Antibody Fv variants against a Micromonospora anti-sigma factor antagonist

Target (possibly one domain of the full protein): MTQGEDDRFHVRLRVADDVAELRAVGEIDIATVGAFRAALWAAPARPVLRLDLSGVQVLSAAGVRALVAAHLRVRARGGELVVVDPDPVVARVLRATGLHRIIAVRHGDAPVEVTYRPLAACA

Starting Fv: VH: QVQLVQSGAEVKKPGASVKVSCKAFLYTFTDRAIHWVRQAPGQGLEWVGWINPESGDTNYAQKFQGRVTMTRDTSISTAYMELSRLRSDDTAVYYCARGTSKNATLYIWGQGTMVTVSS VL: DIQMTQSPSSVSASVGDRVTIACRASESVSANLNWYQQRPGKAPQLLIFAADLLESGVPSRFSGSGSGTDFTLTINSLQPEDFATYYCQQLNKLPVTFGGGTKLEIK

This is the structural model for those sequences.
Amino acid sequence: MTQGEDDRFHVRLRVADDVAELRAVGEIDIATVGAFRAALWAAPARPVLRLDLSGVQVLSAAGVRALVAAHLRVRARGGELVVVDPDPVVARVLRATGLHRIIAVRHGDAPVEVTYRPLAACA
Amino acid sequence: QVQLVQSGAEVKKPGASVKVSCKAFLYTFTDRAIHWVRQAPGQGLEWVGWINPESGDTNYAQKFQGRVTMTRDTSISTAYMELSRLRSDDTAVYYCARGTSKNATLYIWGQGTMVTVSS
Amino acid sequence: DIQMTQSPSSVSASVGDRVTIACRASESVSANLNWYQQRPGKAPQLLIFAADLLESGVPSRFSGSGSGTDFTLTINSLQPEDFATYYCQQLNKLPVTFGGGTKLEIK
């Protein structure tokens, strides 16, 4: 495994009683989408899956497809996928693909009662 | 709720330094950059710089390069901005605000710290 | 540095009016443009990000448009709480720069 690949992308998955949080950092493209998809799949069912994209600079078509799949899976399990703090580049991709109409996009929330526990932290 | 709480007002003489603190509550402090923005009385907003609390990396507006130092203490979730060699035109409200290092969408702001520089 | 020019610098309007505020960048900032509202004595509050996306909790009477160098903020059917100063902000490249502000006053 090369050091440059690790610097390009990593994920952190944390869970609490009512929310799961996945934080992605780096670029989501063909080379990294596998790790992104695996983390989305590993997220346990919760009323909300917070997807923190504040550290993401690139969201490719493969990443968009992973988001669509994650949205459908979370909805089928009775939850809601919420994108948190996307930078303008990512926000523009969500708008261009129409995903902003079906996936909530929000900035900064951390409910007072939430105590996150790490589930997985690698990419 | 998530908030940023800043230290109190400061009165300084020209040539002195000031250090403003910004304590973060109710989120993982290292997940977001802290930006500093100032506003002179009756004037607009001016970006001073940012710090990445995880790495300690900083970026300063050229106007402040050499006079500003941004630091943080992750054990107490607190960011600091120190401005040295103060002059009267540094009189302003200094805000800390939460964004990312590459994305300055500033959605959580501190209450502001008035720094007055007068002889 | 990217210069941000807002116009008008102030506008006087009545409750119920429609107001449009312009922001121009000295070079393309793509959609990397935010709008903030600042009430007297308060910190700014984010209204719009990525040129046209409303922040959570912002009333639908606010809208943003534009791309590249020319952007607008529109407020439909002004309410008493909308009388404030509005700032645009580019974040396409460092240093981050703000427009000079537009003060919206009650007529």
């Amino acid at each position: 495994m090369t050091q440059g690949e690790d610097d390009r992308f990593h994920v952190r998955l944390r869970v609490a009683d009512d929310v799961a949080e996945l934080r992605a950092v780096g670029e989501i493209d063909i080379a990294t989408v596998g790790a992104f998809r695996a983390a989305l799949w590993a997220a346990p069912a919760r009323p909300v899956l917070r997807l923190d994209l504040s550290g993401v600079q690139v969201l490719s078509a493969a990443g968009v497809r992973a988001l669509v799949a994650a949205h459908l899976r979370v909805r089928a399990r009775g939850g809601e996928l919420v994108v948190v703090d996307p930078d303008p580049v990512v926000a523009r991709v969500l708008r261009a693909t129409g995903l902003h109409r079906i996936i909530a996009v929000r900035h900064g929330d951390a409910p007072v009662e939430v105590t996150y526990r790490p589930l997985a932290a690698c990419a | 709720q998530v908030q940023l709480v800043q230290s109190g007002a400061e009165v300084k003489k020209p040539g002195a330094s000031v250090k403003v603190s910004c304590k973060a509550f109710l989120y993982t402090f290292t997940d977001r950059a802290i930006h500093w923005v100032r506003q002179a009385p009756g004037q607009g907003l001016e970006w001073v710089g940012w710090i990445n609390p995880e790495s300690g990396d900083t970026n300063y507006a050229q106007k402040f390069q050499g006079r500003v130092t941004m630091t943080r203490d992750t054990s107490i979730s607190t960011a600091y901005m120190e401005l040295s060699r103060l002059r009267s035109d540094d009189t302003a409200v200094y805000y800390c605000a939460r964004g990312t290092s590459k994305n300055a969408t500033l959605y959580i702001w501190g209450q502001g710290t008035m720094v007055t520089v007068s002889s | 540095d990217i210069q941000m020019t807002q116009s008008p610098s102030s506008v006087s309007a009545s409750v119920g009016d429609r107001v449009t505020i312009a922001c121009r960048a000295s070079e393309s900032v793509s959609a990397n443009l935010n709008w903030y509202q600042q009430r007297p004595g308060k910190a700014p509050q984010l209204l719009i990000f990525a040129a046209d996306l409303l922040e959570s909790g912002v009333p639908s009477r606010f809208s943003g448009s534009g791309s590249g160098t020319d952007f607008t903020l529109t407020i439909n059917s002004l309410q008493p709480e909308d009388f404030a100063t509005y700032y645009c902000q580019q974040l396409n490249k460092l240093p981050v720069t703000f427009g000079g502000g537009t003060k919206l006053e009650i007529k």

The site combined a charged strand surface (R12, R14, E21, R23, D52), loop residues including S54, D85, D87 and H107, and a helical patch (P88, V89, A91, R92, R95, H100). The heavy chain faced mainly the strands and loops, the light chain covered the helical patch, and both reached H107.

Antibody residues carry the prefix H: (heavy) or L: (light), and residues without a prefix belong to the target. Numbering is sequential along each chain. All structures and binding effects described here were computed, and none was measured.

Round 1. H:Y107T + L:L53F was predicted to bind much better than the starting Fv and became the current lead. In CDR-L2, leucine had touched only A91, whereas phenylalanine also reached R95 and H100, plausibly because a broad ring can cover more of the helical patch. In CDR-H3, threonine stayed against H107 but gave up the tyrosine's hydrogen bond to D85 and its packing with D85 and G108. H:D31 also lost a salt bridge to R14. Neither mutation was tested alone, so the gain belonged to the pair.

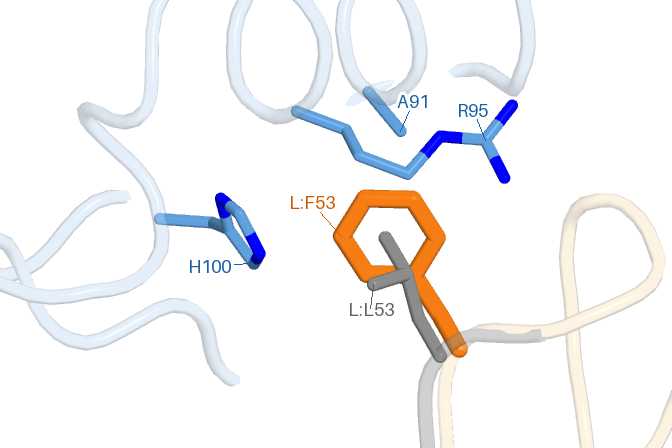
L:L53F beside target A91, R95 and H100, with the old side chain in gray, the new one in orange and target residues in blue. Throughout, dashed lines are the polar contacts of just the one model drawn; the text goes by what most predictions agree on, which may be fewer bonds.

Round 2. L:N32Y + L:A51I was computed to be favorable, and both mutations were carried forward. The CDR-L1 asparagine had only grazed P88, while tyrosine lay against D87, P88 and V89 and hydrogen-bonded to D87. A ring tipped with a hydroxyl suits such a spot, where nonpolar side chains adjoin a carboxylate. In CDR-L2, isoleucine brushed R92, where alanine had made no lasting contact. Nearby, R92 gained a backbone hydrogen bond with L:A50 and a salt bridge with L:D52, and packing against P88 passed from L:L91 to L:A31. Either mutation, or both, could have supplied the benefit.

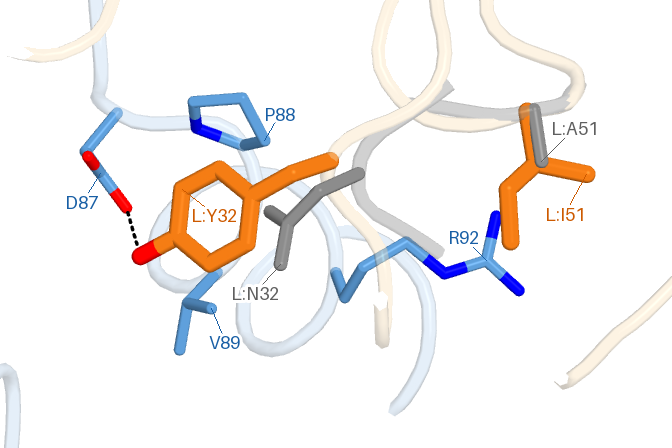
L:N32Y + L:A51I with target D87, P88, V89 and R92.

Round 3. H:T100I + L:F53I left predicted binding about the same, and the current lead was kept. Isoleucine in CDR-H3 retained the threonine's contact with S54 and added D85 and H107. Isoleucine in CDR-L2 still met A91 and R95 but no longer reached H100. A gain on one chain may have offset a loss on the other, or both may have mattered little.

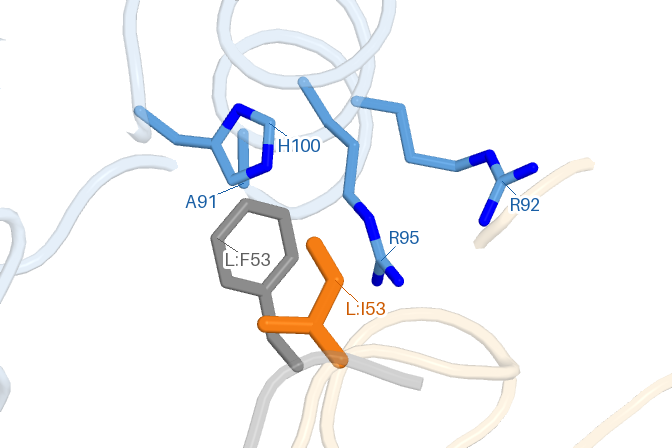
L:F53I with target A91, R92, R95 and H100.

Round 4. H:R32F + L:L91D was predicted to bind worse and was dropped. The CDR-H1 arginine had formed salt bridges with D52 and D85 and a hydrogen bond with S54. Phenylalanine, whose side chain can make neither kind of bond, only skimmed D85, and the salt bridge from H:R98 to D85 also disappeared. In CDR-L3, aspartate lost the leucine's faint contact with P88. Leaving the target's acidic residues unpaired was a likely cost, though the two mutations were not separated.

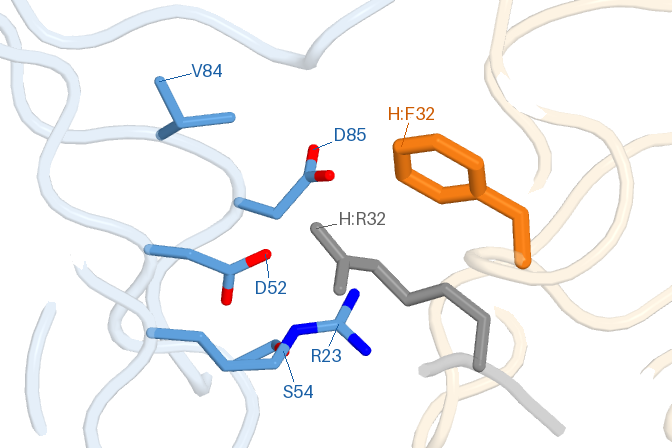
H:R32F with target R23, D52, S54, V84 and D85.

Round 5. H:T107Y + L:F49S was computed to be strongly unfavorable, so the current lead stood. Beforehand, H:T107 had touched H107, and the framework residue L:F49 had rested against A91 and H107. The variant could not be placed reliably on the target, so its contacts were unknown. Because the starting Fv had accommodated H:Y107, trading the framework ring for a small polar serine was a reasonable but unconfirmed suspect.

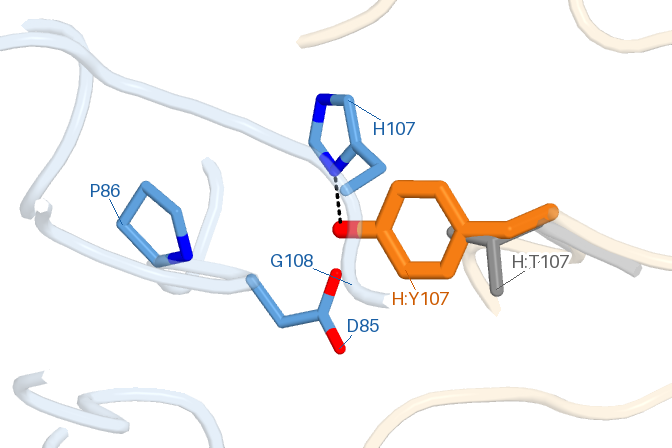
H:T107Y with target D85, P86, H107 and G108.

Round 6. With L:F49H alone, the Fv was predicted to bind worse, and the mutation was not kept. Histidine preserved the contact with H107 but lost A91, suggesting that a smaller, more polar ring was a poorer partner for the alanine's methyl group. Heavy-chain contacts also rearranged: S54 hydrogen-bonded to H:S101 instead of H:R32, and R14 exchanged its hydrogen bond with H:T28 for a salt bridge with H:D31.

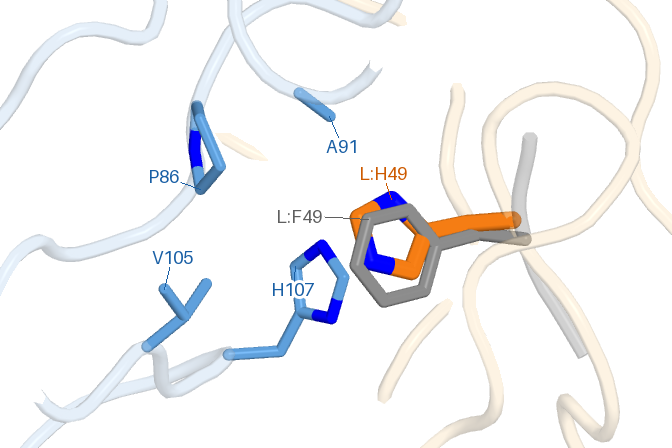
L:F49H with target P86, A91, V105 and H107.

Round 7. L:E55T was predicted to bind better and joined the current lead. The CDR-L2 glutamate had leaned on H107, while threonine made no persistent contact with the target, so the contacts did not explain the gain. One possibility was that it avoided the cost of partly burying a charge that had no salt bridge to the target.

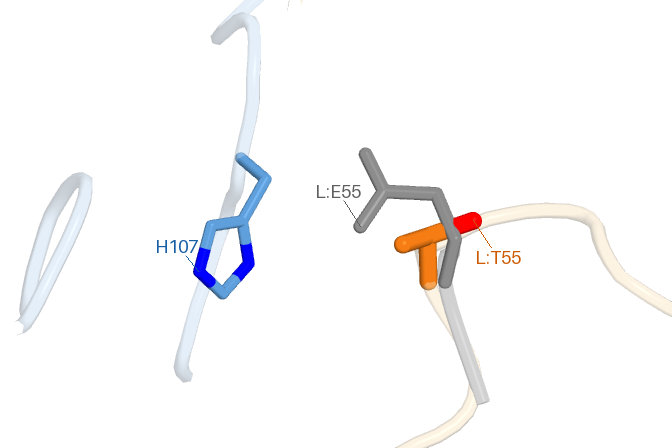
L:E55T with target H107.

Round 8. H:R32Y was computed to be highly unfavorable and was set aside. Tyrosine still touched S54 and hydrogen-bonded to D52 and D85, but the arginine's salt bridges to those residues were gone. So were the hydrogen bonds from H:N103 to D87 and from L:A50 to R92. As a single mutation, it suggested that neutral hydrogen bonds could not stand in for a positive charge between these carboxylates.

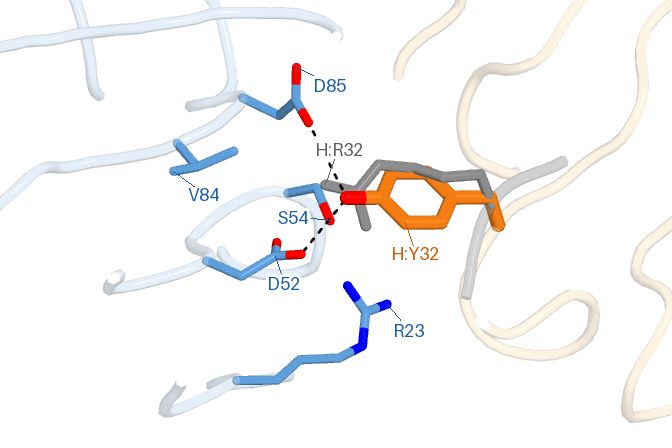
H:R32Y with target R23, D52, S54, V84 and D85.

Round 9. H:R32Y + H:L106R was predicted to bind much worse than the current lead and was discarded. The Fv shifted on the target, the tyrosine held none of the arginine's contacts, and H:D31 lost its salt bridge to R23. In CDR-H3, neither H:L106 nor its arginine replacement engaged the target consistently. A positive charge added there evidently did not make up for the one removed from CDR-H1.

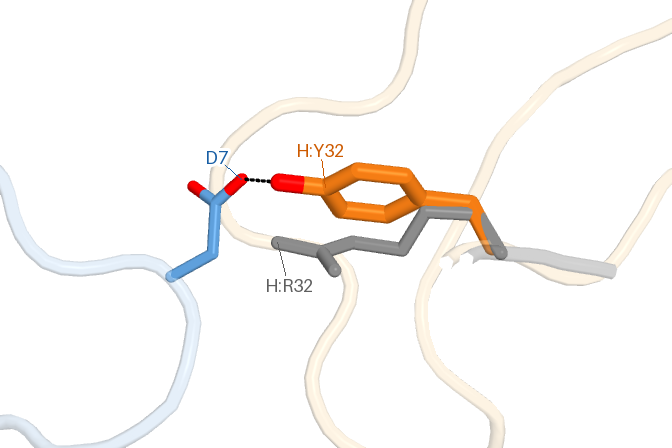
H:R32Y with target D7, shown with the old binder laid onto the new pose.

Round 10. H:L26I + L:L91F was computed to be unfavorable, leaving the current lead unchanged. In CDR-H1, isoleucine touched P111 where leucine had touched E113. In CDR-L3, phenylalanine turned a marginal contact with P88 into fuller packing. These changes offered no clear reason for the decline, and it could not be assigned to either mutation.

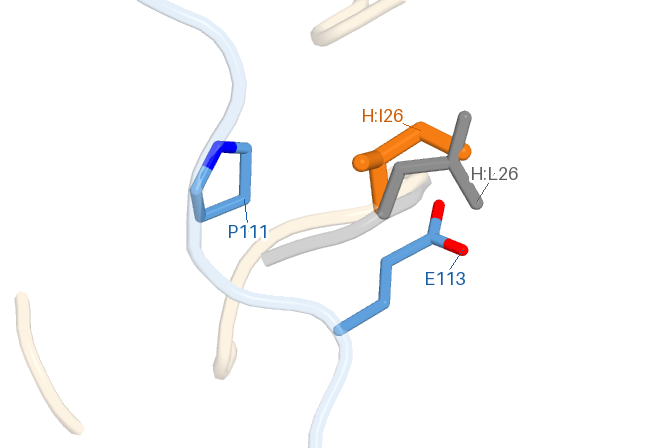
H:L26I with target P111 and E113.

Round 11. The variant carrying H:T107H + L:L91W was predicted to bind worse and was not retained. Histidine met H107 and D109, where threonine had met H107 and G108, and tryptophan sat more fully against P88 than leucine had. Meanwhile, H:R32 lost its hydrogen bond and packing with S54 and came close to the like-charged R50. The bulkier side chains may have disturbed that arginine's fit enough to outweigh the added contacts, which included a salt bridge from H:D31 to R14.

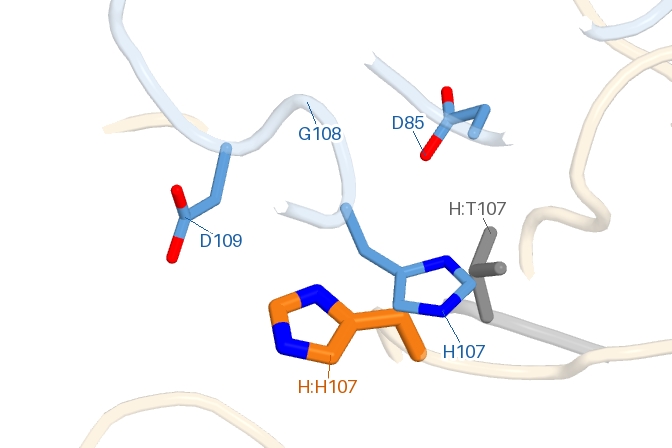
H:T107H with target D85, H107, G108 and D109.

Round 12. L:A31E was computed to be roughly neutral, and the current lead kept its alanine. Glutamate at this CDR-L1 position maintained the packing with P88 and R92 and added a salt bridge to R92, while L:D52 lost its packing against R95. R92 was already paired with L:D52, so another acidic partner may have offered little beyond the cost of shedding its water.

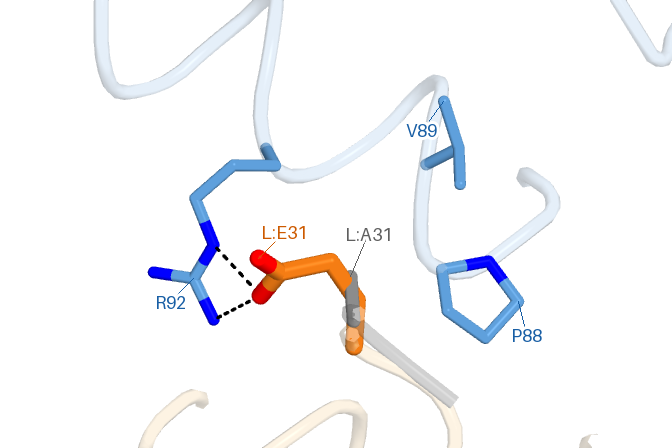
L:A31E with target P88, V89 and R92.

Round 13. H:R32T was predicted to bind much worse and was rejected. Threonine made no stable contact, leaving D52, S54 and D85 without the arginine's bonds. Contacts gained elsewhere, including H:T100 with D85 and H:S101 with R23, did not compensate. With a small polar residue now faring as poorly as tyrosine, the likeliest reading was that the position needed both charge and reach.

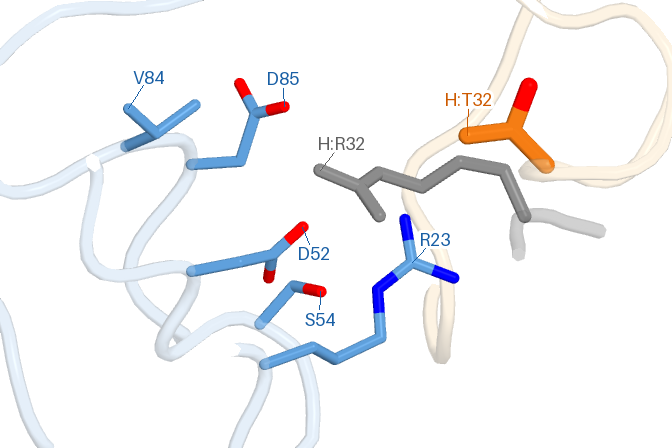
H:R32T with target R23, D52, S54, V84 and D85.

Round 14. H:R98H was computed to be unfavorable and was not carried forward. The CDR-H3 arginine had formed a salt bridge with D85, whereas histidine, shorter and mostly uncharged, had no lasting contact with the target. The backbone hydrogen bond between L:A50 and R92 was lost too. D85 therefore appeared to benefit from this arginine even with H:R32 present.

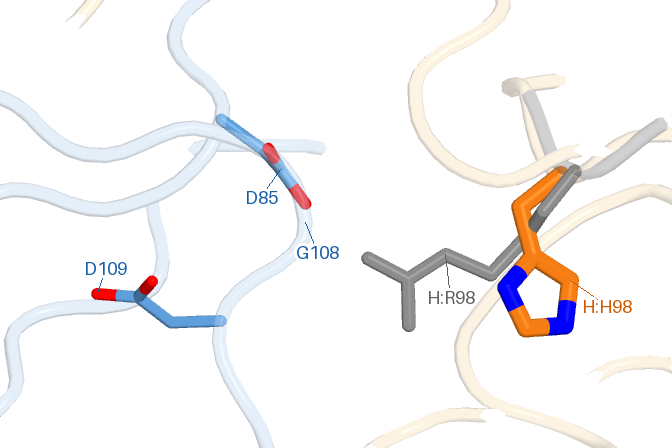
H:R98H with target D85, G108 and D109.

Round 15. H:R32Y + L:F49Y was predicted to bind far worse, and the current lead remained. The heavy-chain tyrosine made only glancing contact with E21, R50, D52 and D85 in place of the arginine's salt bridges. The light-chain tyrosine lay against P86, A91 and H107, just as phenylalanine had. H:R32Y alone had caused a large drop in round 8 and could account for this one, so the effect of L:F49Y stayed unresolved.

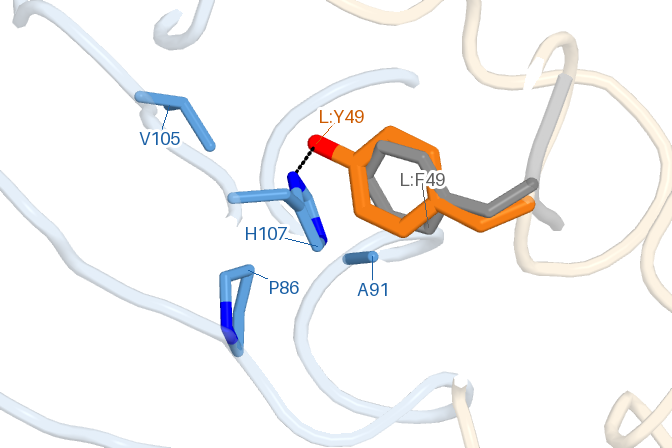
L:F49Y with target P86, A91, V105 and H107.

The best design overall was the lead from round 7, which carried H:Y107T + L:N32Y + L:A51I + L:L53F + L:E55T. It was predicted to bind much better than the starting Fv, and its interface was modelled with confidence.

Final Fv: VH: QVQLVQSGAEVKKPGASVKVSCKAFLYTFTDRAIHWVRQAPGQGLEWVGWINPESGDTNYAQKFQGRVTMTRDTSISTAYMELSRLRSDDTAVYYCARGTSKNATLTIWGQGTMVTVSS VL: DIQMTQSPSSVSASVGDRVTIACRASESVSAYLNWYQQRPGKAPQLLIFAIDFLTSGVPSRFSGSGSGTDFTLTINSLQPEDFATYYCQQLNKLPVTFGGGTKLEIK

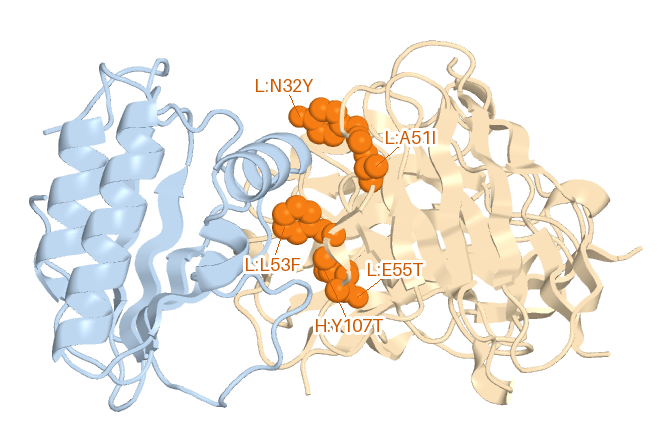
The whole final complex, with the target in pale blue, the binder in pale orange and the side chains that differ from the start as orange spheres.

On the heavy chain, the predictions favored long, positively charged side chains facing the target's aspartates: H:R32 between D52 and D85, and H:R98 beside D85. On the light chain, they favored aromatic rings along the helical patch and its adjoining loops, with L:F49 against P86, A91 and H107, L:Y32 against D87, P88 and V89, and L:F53 against A91, R95 and H100. Support for the last two came only from pairs, with L:I51 and H:T107 respectively, and isoleucine replaced L:F53 without net cost in one pair. Near H107, the best design used the small, neutral H:T107 and L:T55.

The predictions argued against replacing either arginine, above all H:R32, and against a smaller, more polar residue in place of L:F49. Aspartate, phenylalanine and tryptophan in place of L:L91 each appeared in an unfavorable pair, although none was tested alone. An extra salt bridge to the already paired R92 brought no computed benefit.